Biochemist: The target is bacterial single-stranded DNA-binding protein: MAGINKAILIGYLGADPEIRYTGSGMAVANFRIATTENWTNKNGERETRTEWHRIVAFGKLAEICGEYLHKGKQVYVEGRIQNRTWEDKDGNKRYITEIVATTLKMLGAPPSGGEAKELTVSPDEAIPPEEDDIPF

The starting nanobody, numbered sequentially along its chain, is: EVQLLESGGGEVQPGGSLRLSCAASGFDVHKYFMHWYRQAPGKQREWVSTIDNRGSPYYAESVKGRFTISRDNAKNTLYLQMSSLRAEDTAVYYCARYDRPDFGEMVWGQGTLVTVKP

Predicted structure:
Amino acid sequence: MAGINKAILIGYLGADPEIRYTGSGMAVANFRIATTENWTNKNGERETRTEWHRIVAFGKLAEICGEYLHKGKQVYVEGRIQNRTWEDKDGNKRYITEIVATTLKMLGAPPSGGEAKELTVSPDEAIPPEEDDIPF
Amino acid sequence: EVQLLESGGGEVQPGGSLRLSCAASGFDVHKYFMHWYRQAPGKQREWVSTIDNRGSPYYAESVKGRFTISRDNAKNTLYLQMSSLRAEDTAVYYCARYDRPDFGEMVWGQGTLVTVKP
């Protein structure tokens, strides 16, 4: 029986994407987006929480991210959640949670009567390259 | 209208050098990722090099250290300086960029033939 692994996010880029290419020509884009929640707590006070999400994209989606995304851009992202671990030189385990993007829409002022641009890759194109080619 | 026109191909001996040019019209090359691809007879088109919109270059492993991608924004032209050419570099060379970001399709030039004599 298969599970579901999907994250759906709308948020703002904190910086321009970082772009790399593997030796075989696969592009990799890394960026972070912020999501903000507001609520009223038990004391009637307004609270705000901002959460940062690490987004990674591969292939043509990564190249499009590098071309069109910039700090402050609002995007819609669908992807799968991926956890990675590694040991630092002191033997301490480090943990990174990333969203491997499969669908991205740039949000903003679309053409009249139009839709926001949508960038979608097939599941095959969303497969991460070999770990030793990515400096995460 | 986006158009790309490659030139500078020809015959060279092994170890030789060539500089390919890609004259662009209908857009500014510095605003896009610009790519070089090549296709040898009977083979699939393969990636050679990319220069991003910030001017950072990227290379396929097979050409790293021998080829240099660059652009001249005033002439709106993309270049590929090729050196230490080998028989395996024989191919039609194409410049390209994405036409639409939401569909990922490429706009290709007509290509320029590079032949490295055996």
């Amino acid at each position: 029986m298969a599970g579901i692994n999907k994250a759906i996010l709308i948020g703002y880029l904190g910086a321009d994407p970082e772009i790399r290419y593997t030796g075989s020509g696969m592009a990799v884009a890394n960026f972070r987006i912020a999501t903000t929640e507001n609520w009223t707590n038990k004391n009637g006070e307004r609270e705000t929480r901002t959460e940062w999400h690490r987004i990674v994209a591969f292939g043509k989606l990564a190249e499009i991210c590098g071309e069109y995304l910039h700090k402050g851009k609002q995007v819609y992202v669908e992807g799968r959640i991926q956890n990675r671990t590694w040991e630092d030189k002191d033997g301490n385990k480090r943990y990174i949670t990333e969203i491997v993007a499969t669908t991205l829409k740039m949000l903003g002022a679309p053409p009249s009567g139009g839709e926001a641009k949508e960038l979608t890759v097939s599941p095959d194109e969303a497969i991460p390259p070999e770990e030793d080619d990515i400096p995460f | 209208e986006v158009q790309l026109l490659e030139s500078g191909g020809g015959e060279v001996q092994p170890g030789g050098s060539l500089r390919l040019s890609c004259a662009a019209s209908g857009f500014d090359v510095h605003k896009y990722f610009m790519h070089w691809y090549r296709q040898a007879p009977g083979k699939q088109r393969e990636w050679v090099s990319t220069i991003d919109n910030r001017g950072s270059p990227y290379y396929a492993e097979s050409v790293k250290g021998r080829f240099t991608i660059s652009r001249d924004n005033a002439k709106n032209t993309l270049y590929l300086q090729m050196s230490s050419l080998r028989a395996e570099d024989t191919a039609v060379y194409y410049c390209a960029r994405y036409d639409r970001p939401d569909f990922g399709e490429m706009v290709w030039g007509q290509g320029t033939l590079v032949t490295v004599k055996p």

Structural biologist: All structures and outcomes here are computed rather than measured, so they may be mistaken.

Biochemist: What happens with Tyr32Phe, Phe33Asn and Tyr98Lys in the binder?

Structural biologist: Predicted affinity falls sharply. In the starting design, Tyr32 rests against target Glu67, Phe33 covers target Ile19, Glu63, Gly66 and Glu67, and Tyr98 lies along target Lys60 and Ile64 while hydrogen bonding to Glu63. The mutant cannot be placed reliably. Losing two aromatic rings may be the cause, but the three mutations cannot be separated.

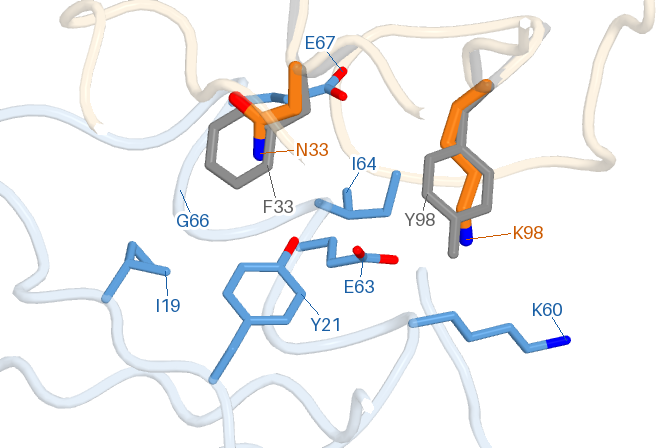
Tyr98Lys and Phe33Asn overlaid on the earlier pose near target Ile19, Glu63 and Glu67, with old side chains gray, new ones orange and target residues blue. Here and below, any dashes link polar atoms that lie close in one sampled model; only those that persist from model to model count as bonds in the text.

Biochemist: What about Thr50Arg, in CDR2?

Structural biologist: It gives a large predicted loss. Binder Thr50 sits against target Tyr21, and with arginine no dependable binding mode emerges. A long, charged side chain probably does not fit where the compact threonine meets that ring.

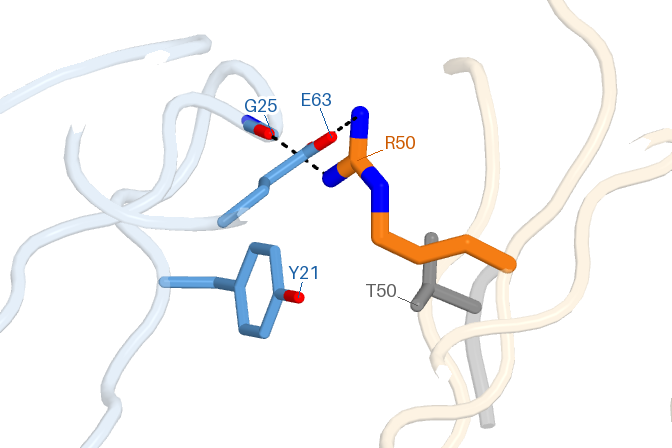
Thr50Arg with target Tyr21, Gly25 and Glu63.

Biochemist: And Phe33Arg with His35Asn, both in CDR1?

Structural biologist: The pair is predicted to weaken binding greatly, leaving the binder's position uncertain. His35 only grazes target Tyr21 and Glu63, so I suspect the loss of Phe33's broad packing. Arginine might seem suited to the nearby target glutamates, but it lacks the ring's nonpolar face.

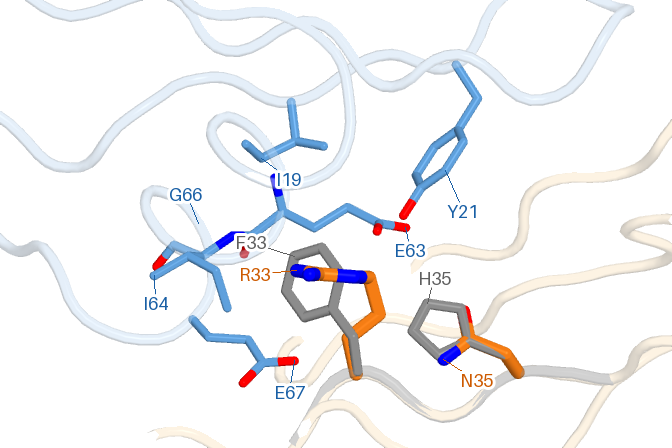
Phe33Arg and His35Asn overlaid on the earlier pose beside target Ile19, Tyr21, Glu63 and Glu67.

Biochemist: How do Asn53His and Tyr98Arg fare?

Structural biologist: Predicted affinity rises substantially, and this mutant becomes the working design. In CDR3, Arg98 keeps the packing against target Lys60 and Glu63 and replaces tyrosine's hydrogen bond to Glu63 with a salt bridge. In CDR2, Asn53 brushes target Gly66 and Glu67, and His53 brushes only Gly66. Charge pairing is the likelier explanation, although neither mutation is made alone.

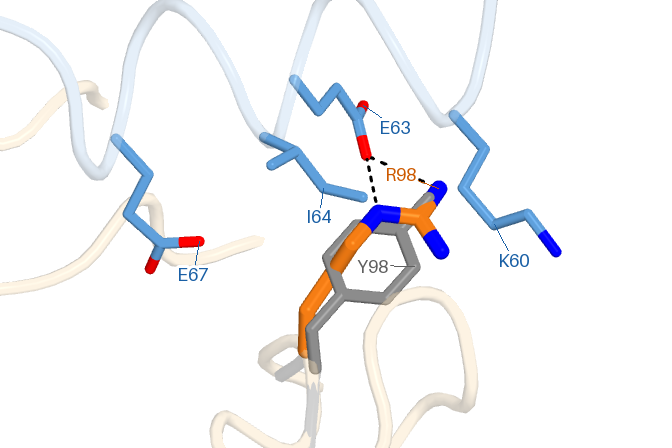
Tyr98Arg with target Lys60, Glu63, Ile64 and Glu67.

Biochemist: From there, what do Arg98Leu, Arg100Tyr and Phe103Gly do?

Structural biologist: They bring a predicted loss. Leu98 still touches target Lys60 and Glu63 but cannot form the salt bridge. Arg100 and Phe103 both lean on target Tyr68, whereas Tyr100 meets target Ile64 and Leu119, and Gly103 has no lasting partner. New hydrogen bonds, from binder His35 to target Glu63 and from the binder's Gly104 backbone to target Lys60, apparently do not compensate.

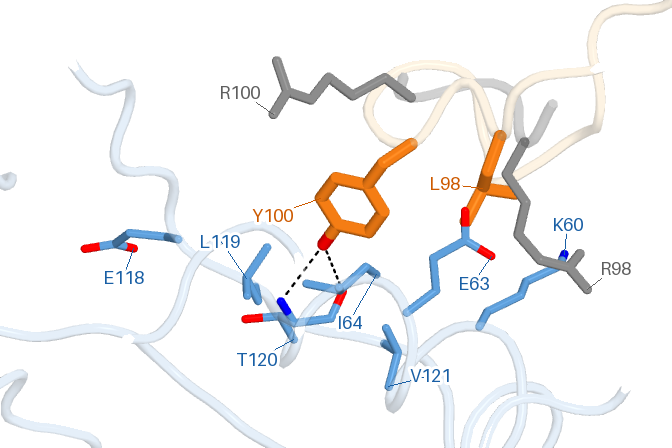
Arg98Leu and Arg100Tyr with target Lys60, Glu63, Ile64 and Leu119.

Biochemist: What does Phe33His do by itself?

Structural biologist: Predicted affinity falls steeply. Phe33 nestles against target Ile19, Gly66 and Glu67, and its backbone hydrogen bonds to Glu67. With histidine, the complex has no convincing arrangement. Histidine is aromatic too, but smaller and more polar, which suggests that this site needs a hydrophobic ring.

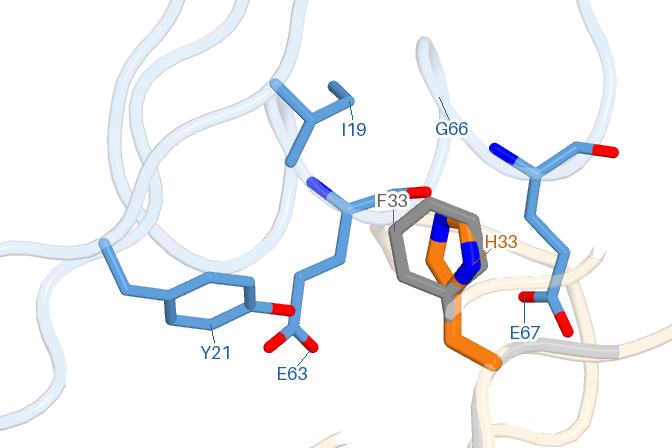
Phe33His overlaid on the earlier pose near target Ile19, Gly66 and Glu67.

Biochemist: And its neighbor, Tyr32Trp?

Structural biologist: That is a large predicted loss. In the working design, Tyr32 only skims target Glu67 and Tyr68, while Trp32 makes fuller contact with Glu67. The contacts do not explain this result.

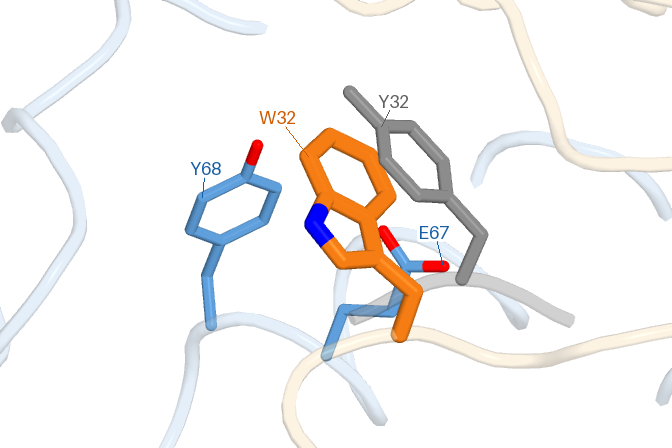
Tyr32Trp with target Glu67 and Tyr68.

Biochemist: What about Arg54Met, Phe103Leu and Gly104Tyr?

Structural biologist: This mutant is predicted to weaken binding. Met54 gives up arginine's salt bridge to target Asp16, and Leu103 loses phenylalanine's contact with target Tyr68. Tyr104 reaches much further than glycine, lying against target Lys60, Ile64, Thr120 and Val121 and hydrogen bonding to the Thr120 backbone. The added surface seems not to repay what is lost.

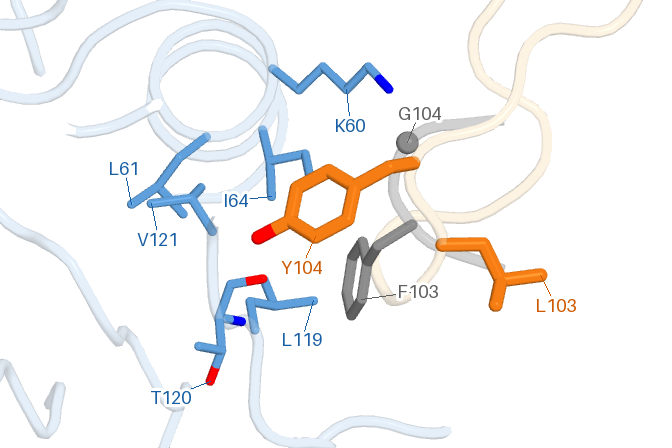
Gly104Tyr and Phe103Leu near target Lys60, Ile64, Thr120 and Val121, with the old binder overlaid on the new pose.

Biochemist: What about Arg54Lys, Tyr58Phe and Phe103Asp?

Structural biologist: They give a predicted gain, and all three enter the working design. Lys54 preserves the salt bridge to target Asp16. Phe58 lacks the hydroxyl that bonds to the backbone of target Ile19, but its ring stays against Ile19 and Tyr21. Asp103 trades packing on target Tyr68 for a hydrogen bond from its own backbone to target Lys60. No single mutation can take the credit.

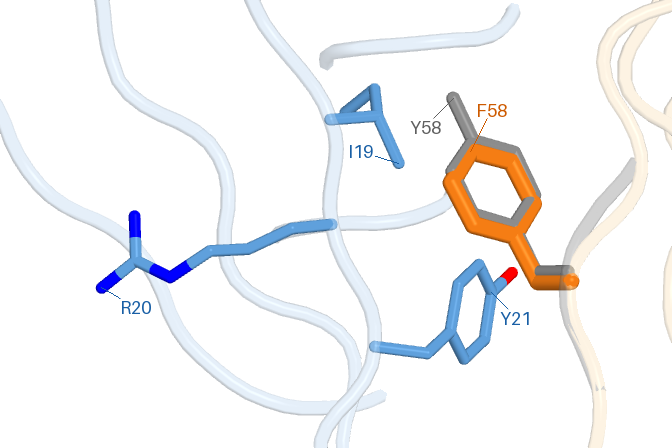
Tyr58Phe with target Ile19, Arg20 and Tyr21.

Biochemist: How does Phe58Leu compare with that?

Structural biologist: Predicted affinity falls a long way, and the mutant finds no well-defined position. Binder Phe58 lies across Ile19 and Tyr21 on a target strand. Both tyrosine and phenylalanine are accommodated there, so I infer that a flat aromatic ring matters and hydrophobicity alone is not enough.

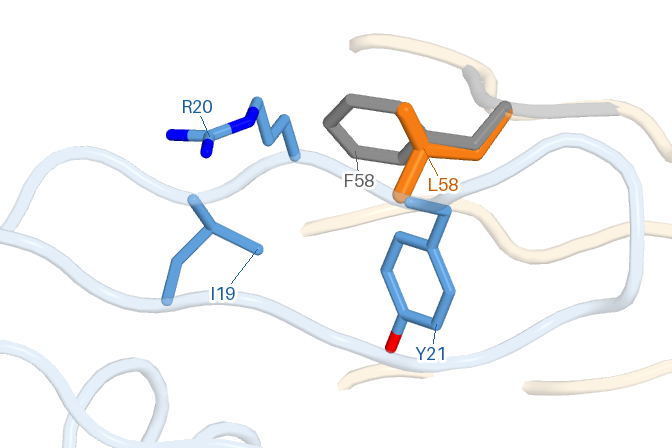
Phe58Leu overlaid on the earlier pose beside target Ile19, Arg20 and Tyr21.

Biochemist: What follows from Phe33Pro, Arg98Val and Pro101Gly?

Structural biologist: A large predicted loss, with no trustworthy model of the complex. The mutations remove the ring that covers target Ile19 and Gly66, the charge paired with target Glu63 and the proline resting on target Tyr68. Proline at 33 and glycine at 101 could also reshape the binder's loops. Any of these may contribute.

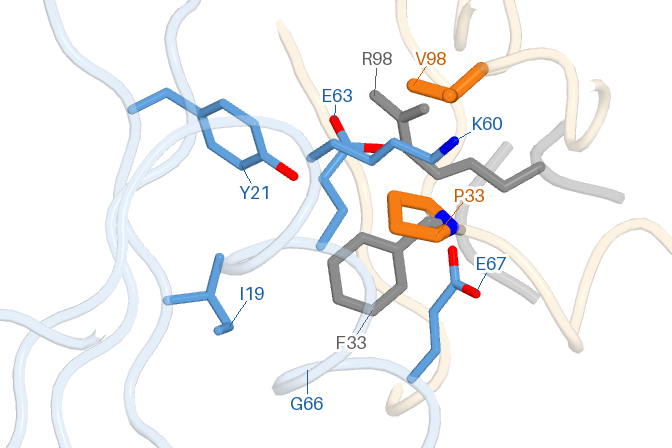
Phe33Pro and Arg98Val with target Ile19, Lys60, Glu63 and Glu67.

Biochemist: And His35Lys, Pro101Met and Met106Arg in the binder?

Structural biologist: They are predicted to weaken binding severely. Lys35 turns a faint contact with target Glu63 into a salt bridge, Met101 exchanges target Tyr68 for Ile64 and Leu119, and Arg106 loses methionine's light touch on target Glu63. Binder Arg98 gains a salt bridge to target Glu67 but leaves Lys60. Binder Tyr32 also leaves target Glu67, and the backbone hydrogen bond between binder Glu61 and target Gly23 disappears. The new charge pairs may come at the cost of the overall fit.

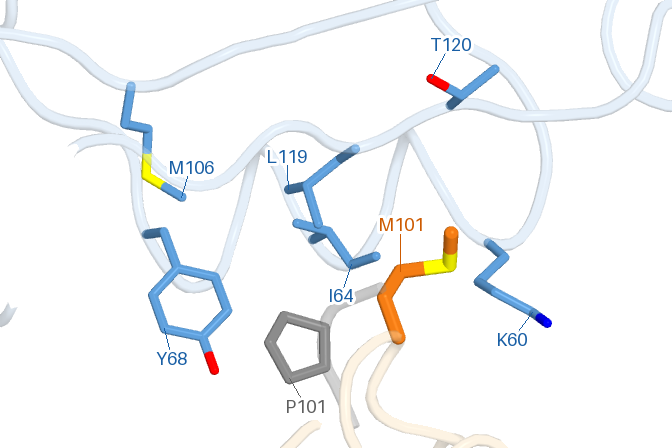
Pro101Met with target Ile64, Tyr68 and Leu119.

Biochemist: How about Tyr32Phe, Phe33Ser and Asp103Ala?

Structural biologist: Predicted affinity falls heavily, and the mutant's placement is too uncertain to read contacts from. In the working design, Tyr32 meets target Glu67 and the Asp103 backbone bonds to target Lys60, roles their replacements could in principle keep. Small, polar serine cannot cover the patch under Phe33, making it the main suspect.

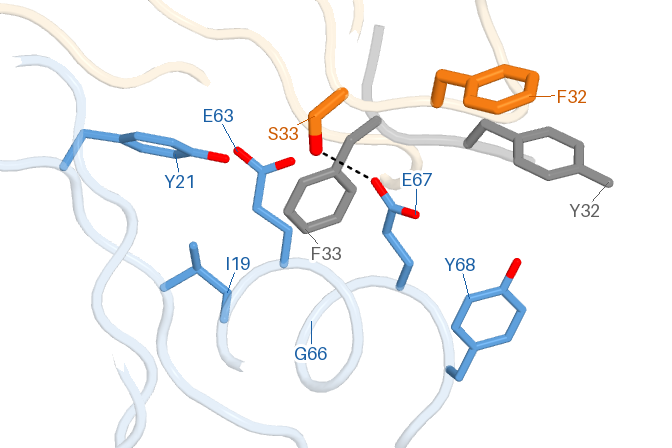
Phe33Ser and Tyr32Phe with target Ile19, Glu63, Gly66 and Glu67.

Biochemist: What do Tyr32Val, Arg98Lys and Glu105Gly give?

Structural biologist: A predicted loss. Lys98 keeps the salt bridge to target Glu63, but its packing shifts from Lys60 and Glu63 to Ile64. Val32 hardly reaches target Glu67, and Gly105 loses glutamate's marginal contact with target Lys60. Keeping a positive charge at binder position 98 is not sufficient in this combination.

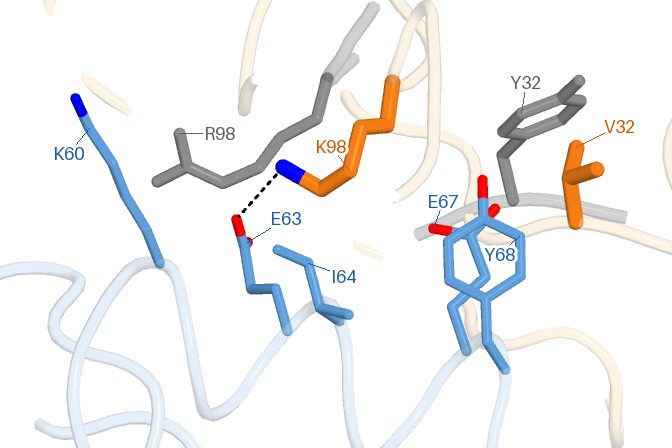
Arg98Lys and Tyr32Val with target Lys60, Glu63, Ile64 and Glu67.

Biochemist: And His35Arg, Thr50Trp and Arg98Asn?

Structural biologist: The predicted loss is large, and no clear binding mode remains. Asn98 cannot supply the charge that pairs with target Glu63. Binder His35 and Thr50 both lie by target Tyr21, so their bulkier replacements may also crowd that ring.

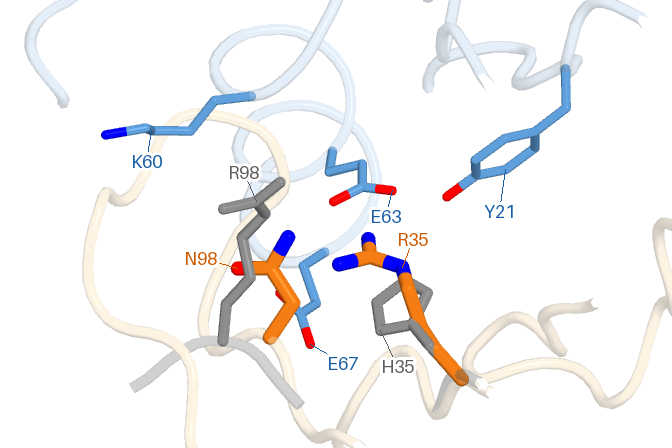
Arg98Asn and His35Arg overlaid on the earlier pose near target Tyr21, Lys60 and Glu63.

Biochemist: What does Pro101Thr do?

Structural biologist: Predicted affinity is essentially unchanged, and the working design keeps proline. Packing against target Tyr68 gives way to a hydrogen bond from the Thr101 backbone to target Lys117, while binder Tyr32 loses its contact with target Glu67. These changes appear to roughly cancel.

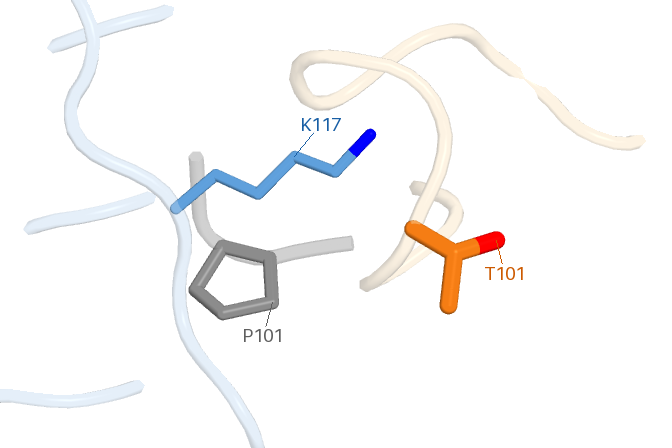
Pro101Thr near target Lys117, with the old binder overlaid on the new pose.

Biochemist: What about Phe33Ala with Phe58Tyr?

Structural biologist: Together they are predicted to weaken binding drastically, and the mutant cannot be positioned with confidence. Tyr58 fits against target Ile19 and Tyr21 in earlier designs, so the likelier cause is Ala33, which leaves only a methyl group where a ring spans target Ile19 and the helix around Gly66.

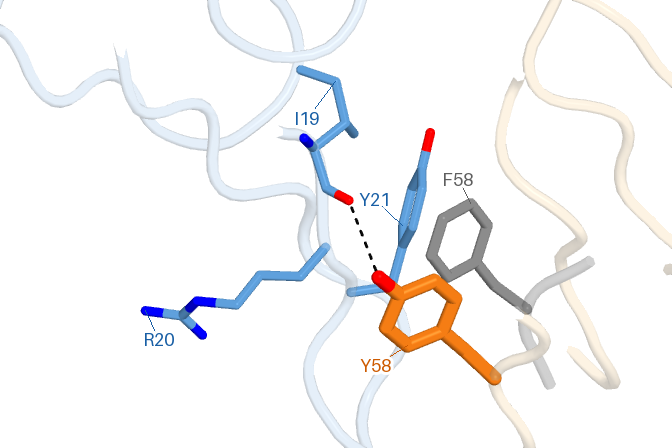
Phe58Tyr with target Ile19, Arg20 and Tyr21.

Biochemist: And Met106Tyr in the binder's CDR3?

Structural biologist: It is predicted to strengthen binding and joins the working design. Methionine scarcely reaches target Glu63, whereas tyrosine lies against it and hydrogen bonds to it, as suits a hydroxyl beside a carboxylate. Binder His35 now also contacts Glu63, and binder His53 meets target Glu67 and bonds to its backbone. Binder Arg98 loses packing on target Lys60 and Glu63 but keeps its salt bridge. The gain belongs to this one mutation, perhaps partly through these neighboring adjustments.

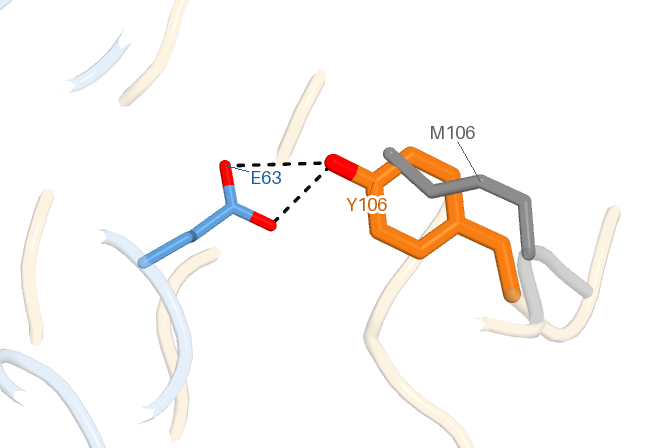
Met106Tyr with target Glu63.

Biochemist: Which design comes out best overall?

Structural biologist: This working design, which carries Asn53His, Arg54Lys, Tyr58Phe, Tyr98Arg, Phe103Asp and Met106Tyr. It shows a large predicted gain over the start, and its interface is modelled with confidence.

Its sequence is: EVQLLESGGGEVQPGGSLRLSCAASGFDVHKYFMHWYRQAPGKQREWVSTIDHKGSPFYAESVKGRFTISRDNAKNTLYLQMSSLRAEDTAVYYCARRDRPDDGEYVWGQGTLVTVKP

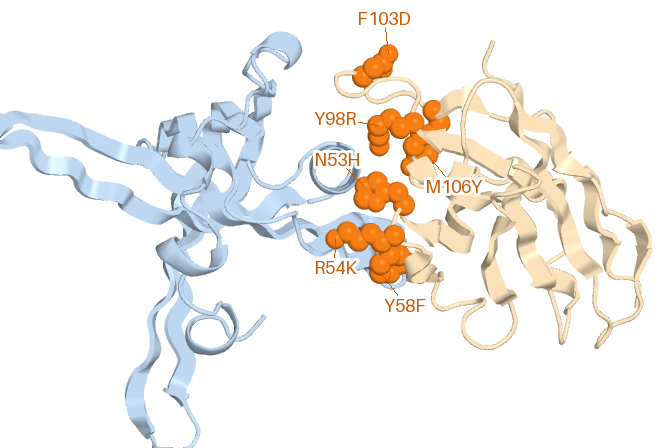
The whole final complex, with the target pale blue, the binder pale orange and side chains that differ from the start as orange spheres.

Biochemist: So what does this target want from a binder?

Structural biologist: The predictions favor aromatic packing supported by well-placed polar partners. Binder position 33 prefers phenylalanine, spanning target Ile19 and the helix at Glu63, Gly66 and Glu67. Position 58 wants an aromatic ring on the target strand from Ile19 to Tyr21. Compact Thr50 and framework Trp47 also meet target Tyr21, while framework Glu61 makes a backbone hydrogen bond with target Gly23.

Target Glu63 is best served by a salt bridge from binder Arg98 and a hydrogen bond from Tyr106, with His35 alongside. Lysine or arginine at binder position 54 pairs with target Asp16, and His53 bonds to the backbone of target Gly66 and Glu67, though neither position's contribution is isolated. Binder position 101 accepts proline or threonine.

The predictions argue against replacing binder Phe33, even with histidine, and against leucine at 58, arginine at 50 or tryptophan at 32. They also disfavor combinations that add contacts near target Leu119 to Val121 while giving up established salt bridges or packing.